The target is the exosporium leader peptide from Bacillales, possibly just one domain of it: MAVMMDAITTGIFQVPANNSGGQNDVINILLENPSSKKLTAYLLIEYSTIIDYGVNSPVTPLDPFKITVDAHSTRIHGLSAAFPGSLTDSLYRFLFWGDIDLQEDEEKLSVTILAGTYSTPPSPSPSPKLSFGDASVLFRHENFVKARIQKKEKSEALQCNSITVLKI

The starting design is a 78-residue minibinder: LISYSFEIVGGELIIDYINGKKTRKVIEIDLDLSDEEIEEKLKNASAAEIVKRIKEAVKNKDVDGIQYLIIRLISKLQ

This is the structural model for those sequences.
């Protein structure tokens, strides 16, 4: 039997241009934990490549992420095109579940989604910087809506993947 | 399309990521390694240089630099 779970979602969106009319290169997903205990959210990113008018484009899900945020802390999850590349060739949808829902309270995670652009400093050192502005806020928590997602596996759909670990 | 998060725990940088449709992967970096040890563990000179730069960025608390270098490392190791 398929099991459905409640989630919150951005809905479908396209990454806008930056404040200067150029492209945004990175999306930062900011999670804040206002509570006194460690909280966990699960993130599913879906994308659909933009193709010519009149052609249906299939949705491609990524494997879900488990994101743990310490008490009274924040955490960042990033999304970037492979270099070189752009985020503007696709439509996106983010879905969250776990210790996160539509109600913002002191016991749940809150989420903000920003778009940003790499800026290359005049010197090759230090590294390029991300640049974010107010016009780059894509979603605040109150912009999310309810969604339902299907577990792909029985009890193990969200955790039991073959994870390759590279130790350096 | 690179999706990732990272955290620093107990002297390690832990990077949890997906590149394209591939399954999740994890990179664990011991931030206490010397530059020489990094070079020995990573036979790829370009990857070793990126890891050395990550070590310096973490030391300097350069969060924006860390994000950039993580994306570069993921791209190099593909």
């Amino acid at each position: 039997m398929a099991v459905m779970m409640d989630a919150i979602t951005t809905g479908i969106f396209q990454v806008p241009a930056n404040n200067s009319g150029g492209q945004n290169d990175v999306i930062n997903i900011l999670l804040e934990n206002p509570s006194s205990k460690k909280l966990t959210a699960y993130l599913l990113i879906e994308y659909s490549t933009i193709i010519d008018y009149g052609v249906n484009s299939p949705v491609t899900p990524l494997d879900p992420f488990k994101i743990t945020v310490d008490a009274h802390s924040t955490r960042i999850h990033g999304l970037s095109a492979a270099f070189p590349g752009s985020l503007t060739d696709s439509l996106y949808r983010f879905l969250f579940w776990g210790d996160i829902d539509l109600q913002e309270d002191e016991e749940k995670l809150s989420v903000t989604i920003l778009a940003g652009t790499y800026s290359t400093p005049p010197s090759p050192s230090p590294s390029p910087k991300l640049s974010f502005g107010d016009a780059s806020v894509l979603f605040r928590h109150e912009n999310f809506v309810k969604a339902r997602i299907q577990k792909k596996e029985k009890s193990e759909a969200l955790q039991c993947n073959s994870i390759t670990v590279l130790k350096i | 399309l690179i999706s990732y998060s990272f955290e620093i725990v107990g002297g390690e940088l832990i990077i949890d990521y997906i590149n394209g449709k591939k399954t999740r992967k994890v990179i664990e970096i011991d931030l206490d390694l010397s530059d020489e040890e990094i070079e020995e563990k990573l036979k790829n000179a370009s990857a070793a240089e990126i890891v050395k730069r990550i070590k310096e960025a973490v030391k300097n608390k350069d969060v924006d630099g860390i994000q950039y270098l993580i994306i570069r490392l993921i791209s190099k190791l593909q």

At the site, the binder's first strand pairs with the target strand around His77 to Ser80, and its third strand pairs with the target's tail, Thr164 to Ile168. Its second strand lies against target Phe65, while its third helix reaches target Asn28 and Tyr118.

All structures and binding changes here come from computer prediction, not measurement. Each candidate is made from the baseline, the best design so far, and its changes carry forward only if it becomes the new baseline.

## Candidate 1: Glu7Trp

Built from the baseline, Glu7Trp is predicted to bind neither more strongly nor more weakly. This first-strand position gives up its salt bridge with target Arg75 but still packs against it, so the charge pair looks dispensable.

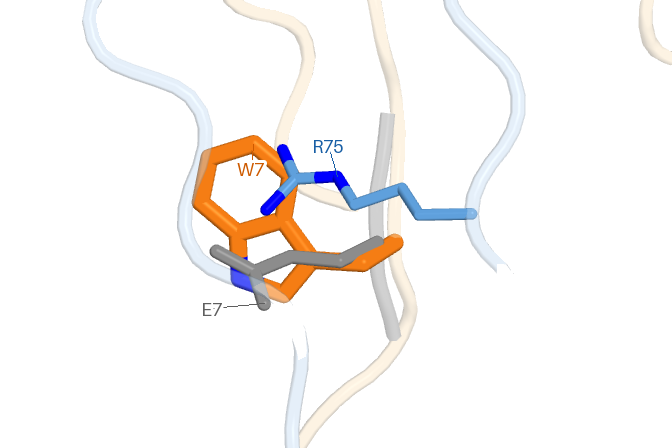
Glu7Trp beside target Arg75, with the old side chain gray, the new one orange and target residues blue. The close-ups each come from a single predicted structure, whose polar contacts are dashed; the text goes by what most predictions agree on, which may be fewer bonds.

## Candidate 2: Ile18Leu + Ile29Thr

The affinity of Ile18Leu + Ile29Thr is estimated to be close to the baseline's. On the second strand, Leu18 keeps target Asp63 and Phe65 but lets go of Leu62. In a loop, the smaller Thr29 still rests on target Ile168.

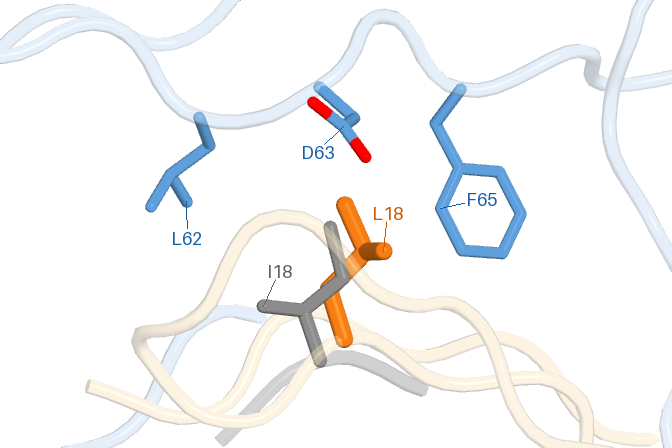
Ile18Leu with target Leu62, Asp63 and Phe65.

## Candidate 3: Lys21Pro + Val26Ile

Set against the baseline, Lys21Pro + Val26Ile is an equivalent binder in the prediction. Loop residue 21 still touches target Thr60. Ile26, branched and strand-friendly like valine, preserves the third strand's packing and backbone hydrogen bonds with the target's tail.

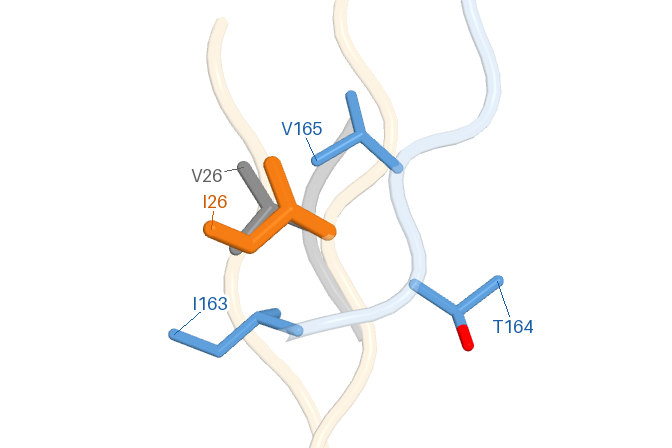
Val26Ile with target Ile163, Thr164 and Val165.

## Candidate 4: Tyr17Asn + Ile29Leu

Tyr17Asn + Ile29Leu comes out as a weaker predicted binder than the baseline. Second-strand residue 17 only grazes target Phe65 either way, while Leu29 loses steady contact with target Ile168. That loss could matter, as could removing an aromatic ring from the binder's fold.

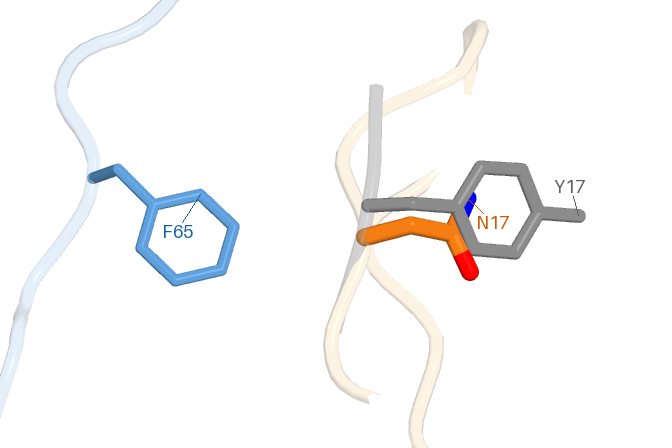
Tyr17Asn near target Phe65.

## Candidate 5: Leu1Pro

Leu1Pro has an estimated affinity similar to the baseline's. At the binder's N-terminus, proline keeps target Tyr47 and Leu79 but misses Tyr92. A compact nonpolar side chain seems enough for this patch.

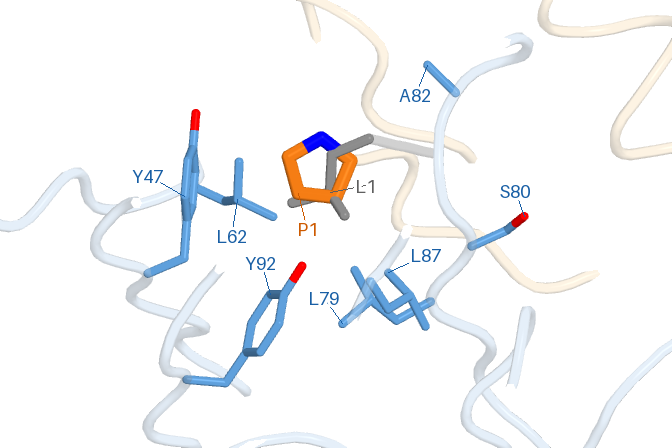
Leu1Pro among target residues including Tyr47, Leu79 and Tyr92.

## Candidate 6: Glu7Thr

Next to the baseline, Glu7Thr is predicted to bind equally well. The short, neutral threonine hardly reaches target Arg75, so even the packing that tryptophan retained appears optional.

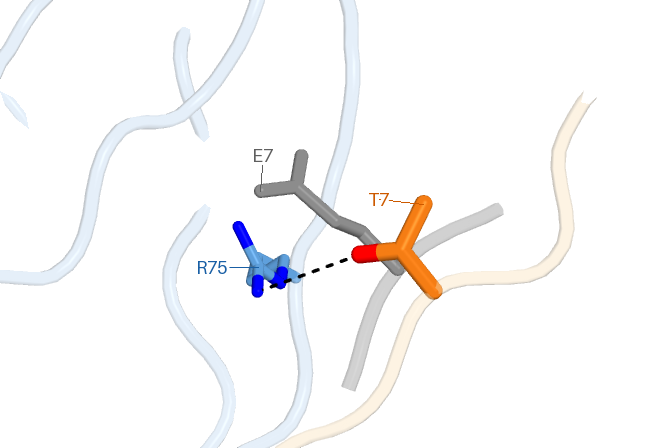
Glu7Thr near target Arg75.

## Candidate 7: Gln67Trp

Gln67Trp is predicted to be a far weaker binder than the baseline. Gln67, on the third helix, hydrogen-bonds to target Asn28; with tryptophan, the binder cannot be placed reliably. A bulky ring probably fits this polar spot poorly.

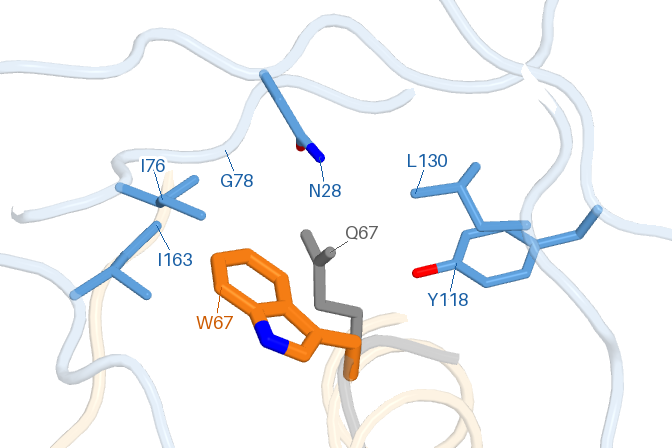
Gln67Trp with target residues including Asn28, Tyr118 and Leu130.

## Candidate 8: Ser5Asn + Val26Ile

The affinity of Ser5Asn + Val26Ile is estimated to be higher than the baseline's, making this the new baseline. On the first strand, Ser5 only packed on target His77, whereas asparagine's longer amide also hydrogen-bonds to it and to target Arg75. The tail shifts too, so Ile26 pairs with target Leu166 and Ile168 in place of Thr164 and Leu166. This candidate alone cannot apportion the credit.

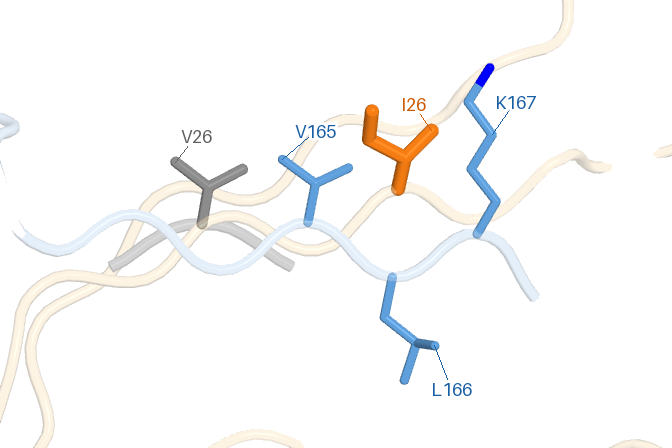
Val26Ile with target Val165, Leu166 and Lys167, the old binder laid onto the new pose.

## Candidate 9: Ser3Val + Asn5Ile

Set against the new baseline, Ser3Val + Asn5Ile is a much weaker predicted binder. Val3 gains nonpolar contacts, including target Ile45, Phe65 and Leu79. However, both first-strand positions lose their hydrogen bonds to target His77, and position 5 its bond to Arg75. The extra packing apparently cannot compensate.

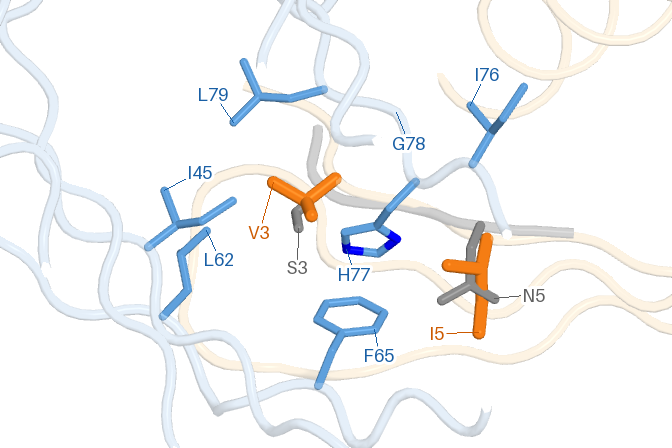
Ser3Val and Asn5Ile with target residues including Ile45, Phe65, His77 and Leu79.

## Candidate 10: Ile18Phe + Glu28Ile

Built from the baseline, Ile18Phe + Glu28Ile is predicted to be no stronger and no weaker. Phe18 trades target Asp63 for Leu62 and keeps Phe65. Glu28 only brushed the target's tail, while Ile28 packs on it and pairs with its backbone, yet the combination brings no net benefit.

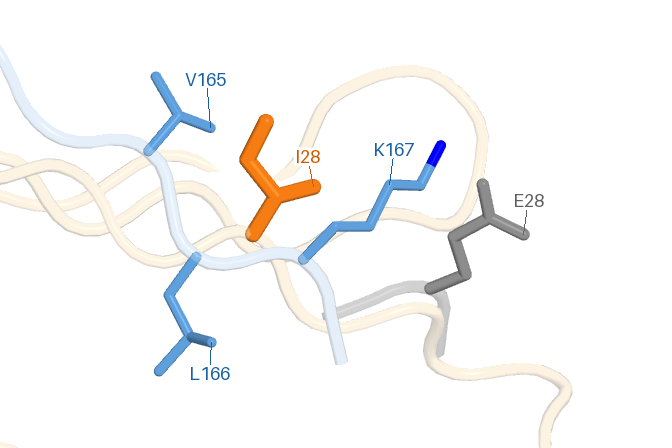
Glu28Ile with target Val165, Leu166 and Lys167, the old binder laid onto the new pose.

## Candidate 11: Ile18Tyr

Ile18Tyr has a lower estimated affinity than the baseline. Tyrosine keeps target Asp63 and Phe65 and adds Leu62, while binder Asp64 loses target Leu130. Since leucine and phenylalanine were tolerated here alongside other changes, the polar hydroxyl may be the problem.

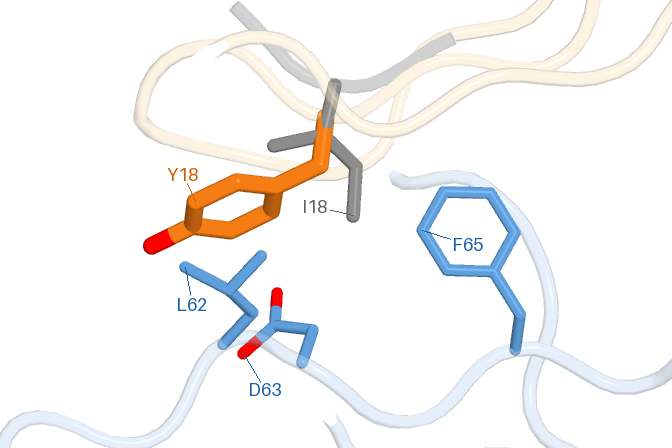
Ile18Tyr with target Leu62, Asp63 and Phe65.

## Candidate 12: Gln67Asn + Tyr68Lys

Compared with the baseline, Gln67Asn + Tyr68Lys is predicted to bind more weakly. The shorter Asn67 hydrogen-bonds to target Tyr118 instead of Asn28. Lys68 keeps packing on target Tyr118 and Pro128, but loses Phe83 and the backbone hydrogen bond to Tyr118. Either helix change could be responsible.

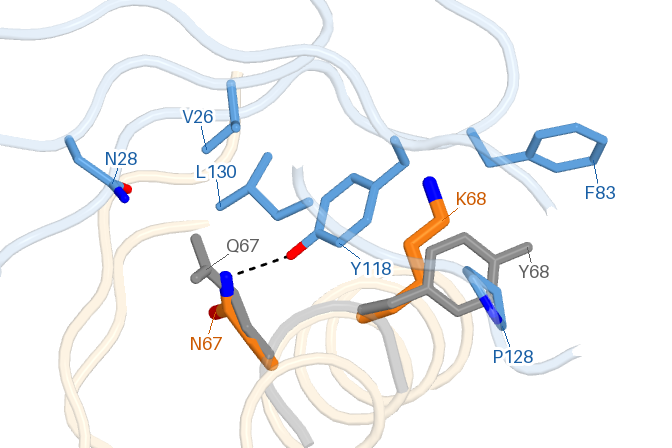
Gln67Asn and Tyr68Lys with target residues including Asn28, Phe83, Tyr118 and Pro128.

## Candidate 13: Leu42Arg

Leu42Arg comes out far weaker than the baseline in predicted binding, with no dependable pose. Leu42, on the first helix, packs against target Ile168. A long, charged side chain plausibly disrupts that nonpolar contact or the binder's own core.

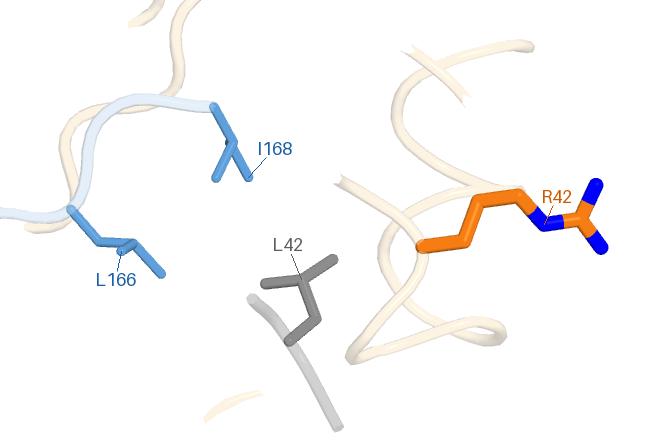
Leu42Arg near target Leu166 and Ile168, the variant laid onto the earlier design's pose.

## Candidate 14: Asn5Ser

The affinity of Asn5Ser is estimated to be far below the baseline's. Serine hydrogen-bonds to target Arg75 and packs on His77, but loses the hydrogen bond to His77. This reversion isolates Asn5 as important to candidate 8's gain, probably because it can bond to both residues.

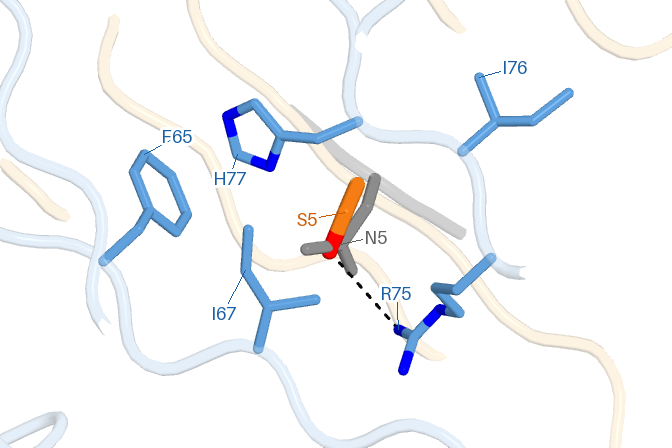
Asn5Ser with target residues including Arg75 and His77.

## Candidate 15: Asn5Val + Lys22Ser

Set against the baseline, Asn5Val + Lys22Ser is a weaker binder by prediction. Val5 packs on target Phe65 and Arg75, but its side chain cannot hydrogen-bond. On the third strand, Ser22 loses lysine's bonds to the backbone of target Pro64 and Gln159. Both losses may contribute.

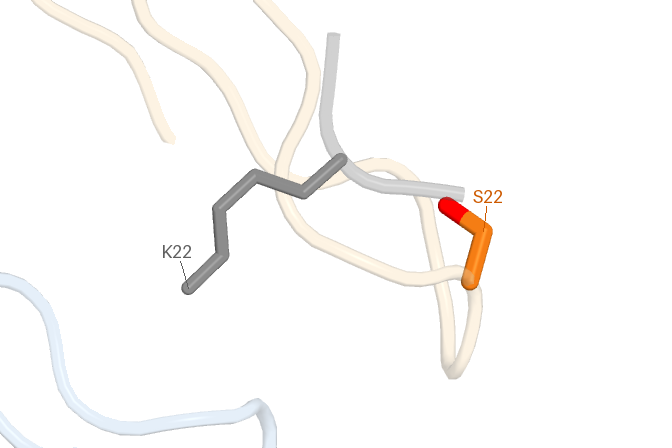
Lys22Ser, the old binder laid onto the new pose, with no target residue close enough to draw.

## Candidate 16: Tyr4Phe

Built from the baseline, Tyr4Phe is predicted to be the stronger binder and becomes the new baseline. Without the hydroxyl, this first-strand residue keeps its backbone bonds to target His77 and Gly78 and still packs on Gly78, though not Leu79. Elsewhere, binder Gln67 gains a hydrogen bond to target Tyr118, and binder Lys22 to the backbone of target Ala157. The local contacts don't explain the gain; a nonpolar ring may simply seat better.

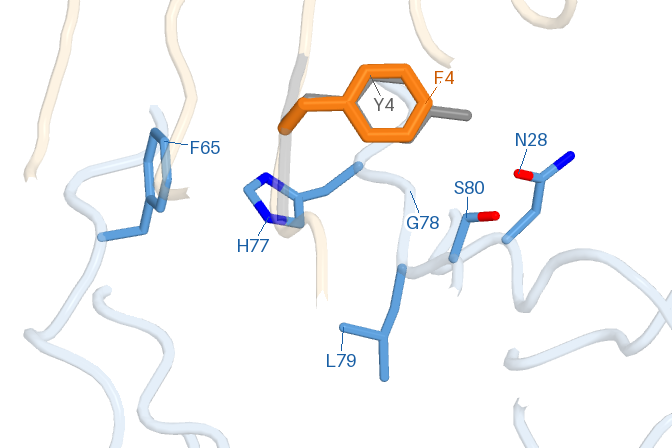
Tyr4Phe with target residues including His77, Gly78 and Leu79.

## Candidate 17: Glu7Gln + Leu33Arg

Glu7Gln + Leu33Arg has a much lower estimated affinity than the baseline, and its placement is uncertain. Glu7 was hardly touching target Arg75, whereas loop residue Leu33 packed on target Ile168. Earlier tolerance at position 7 makes the arginine the likelier cause, though it is not tested alone.

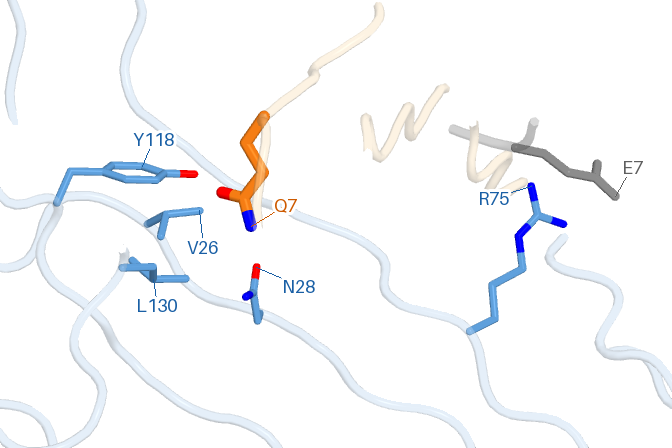
Glu7Gln with target residues including Arg75, the variant laid onto the earlier design's pose.

## Candidate 18: Asn19Phe

Against the baseline, Asn19Phe is predicted to be an equivalent binder. This loop position had no steady target contact and now packs on target Ala82. Binder Lys22 meanwhile loses its bonds to target Pro64 and Ala157, perhaps offsetting that.

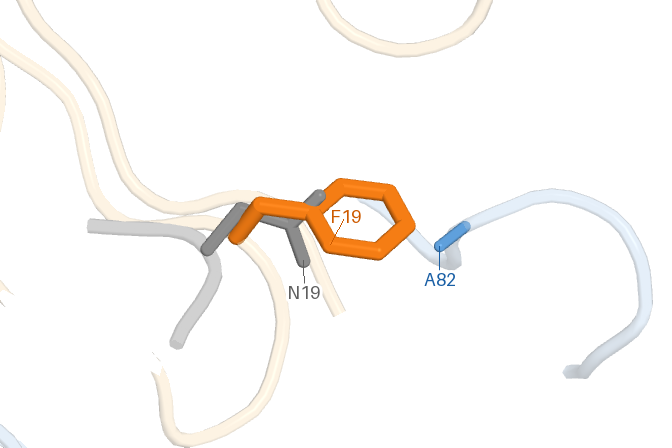
Asn19Phe beside target Ala82.

## What the predictions favor

The best design is candidate 16, carrying Tyr4Phe + Ser5Asn + Val26Ile, with a confidently modelled interface and far better predicted binding than the start: LISFNFEIVGGELIIDYINGKKTRKIIEIDLDLSDEEIEEKLKNASAAEIVKRIKEAVKNKDVDGIQYLIIRLISKLQ

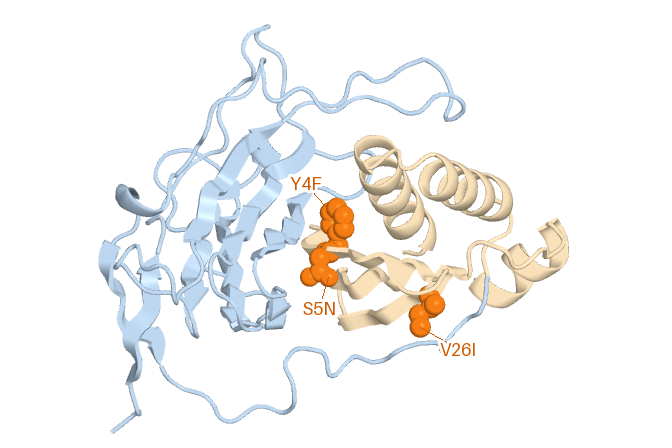
The final complex, target pale blue and binder pale orange, with side chains that differ from the start as orange spheres.

The predictions favor a first strand paired with target His77 to Ser80, with phenylalanine at binder position 4 and asparagine at 5, bonding to target Arg75 and His77. Keeping Ser3 polar also looks prudent. On the third helix, they favor Gln67 reaching target Asn28 and Tyr118, and probably an aromatic residue at 68.

Around target Ile168, nonpolar side chains look best at binder position 42 and probably 33, while position 18 suits a hydrophobic residue against target Phe65. Binder positions 1 and 7 appear forgiving. Avoid arginine beside target Ile168, tryptophan at binder position 67, tyrosine at 18, and trading the first strand's side-chain hydrogen bonds for nonpolar packing.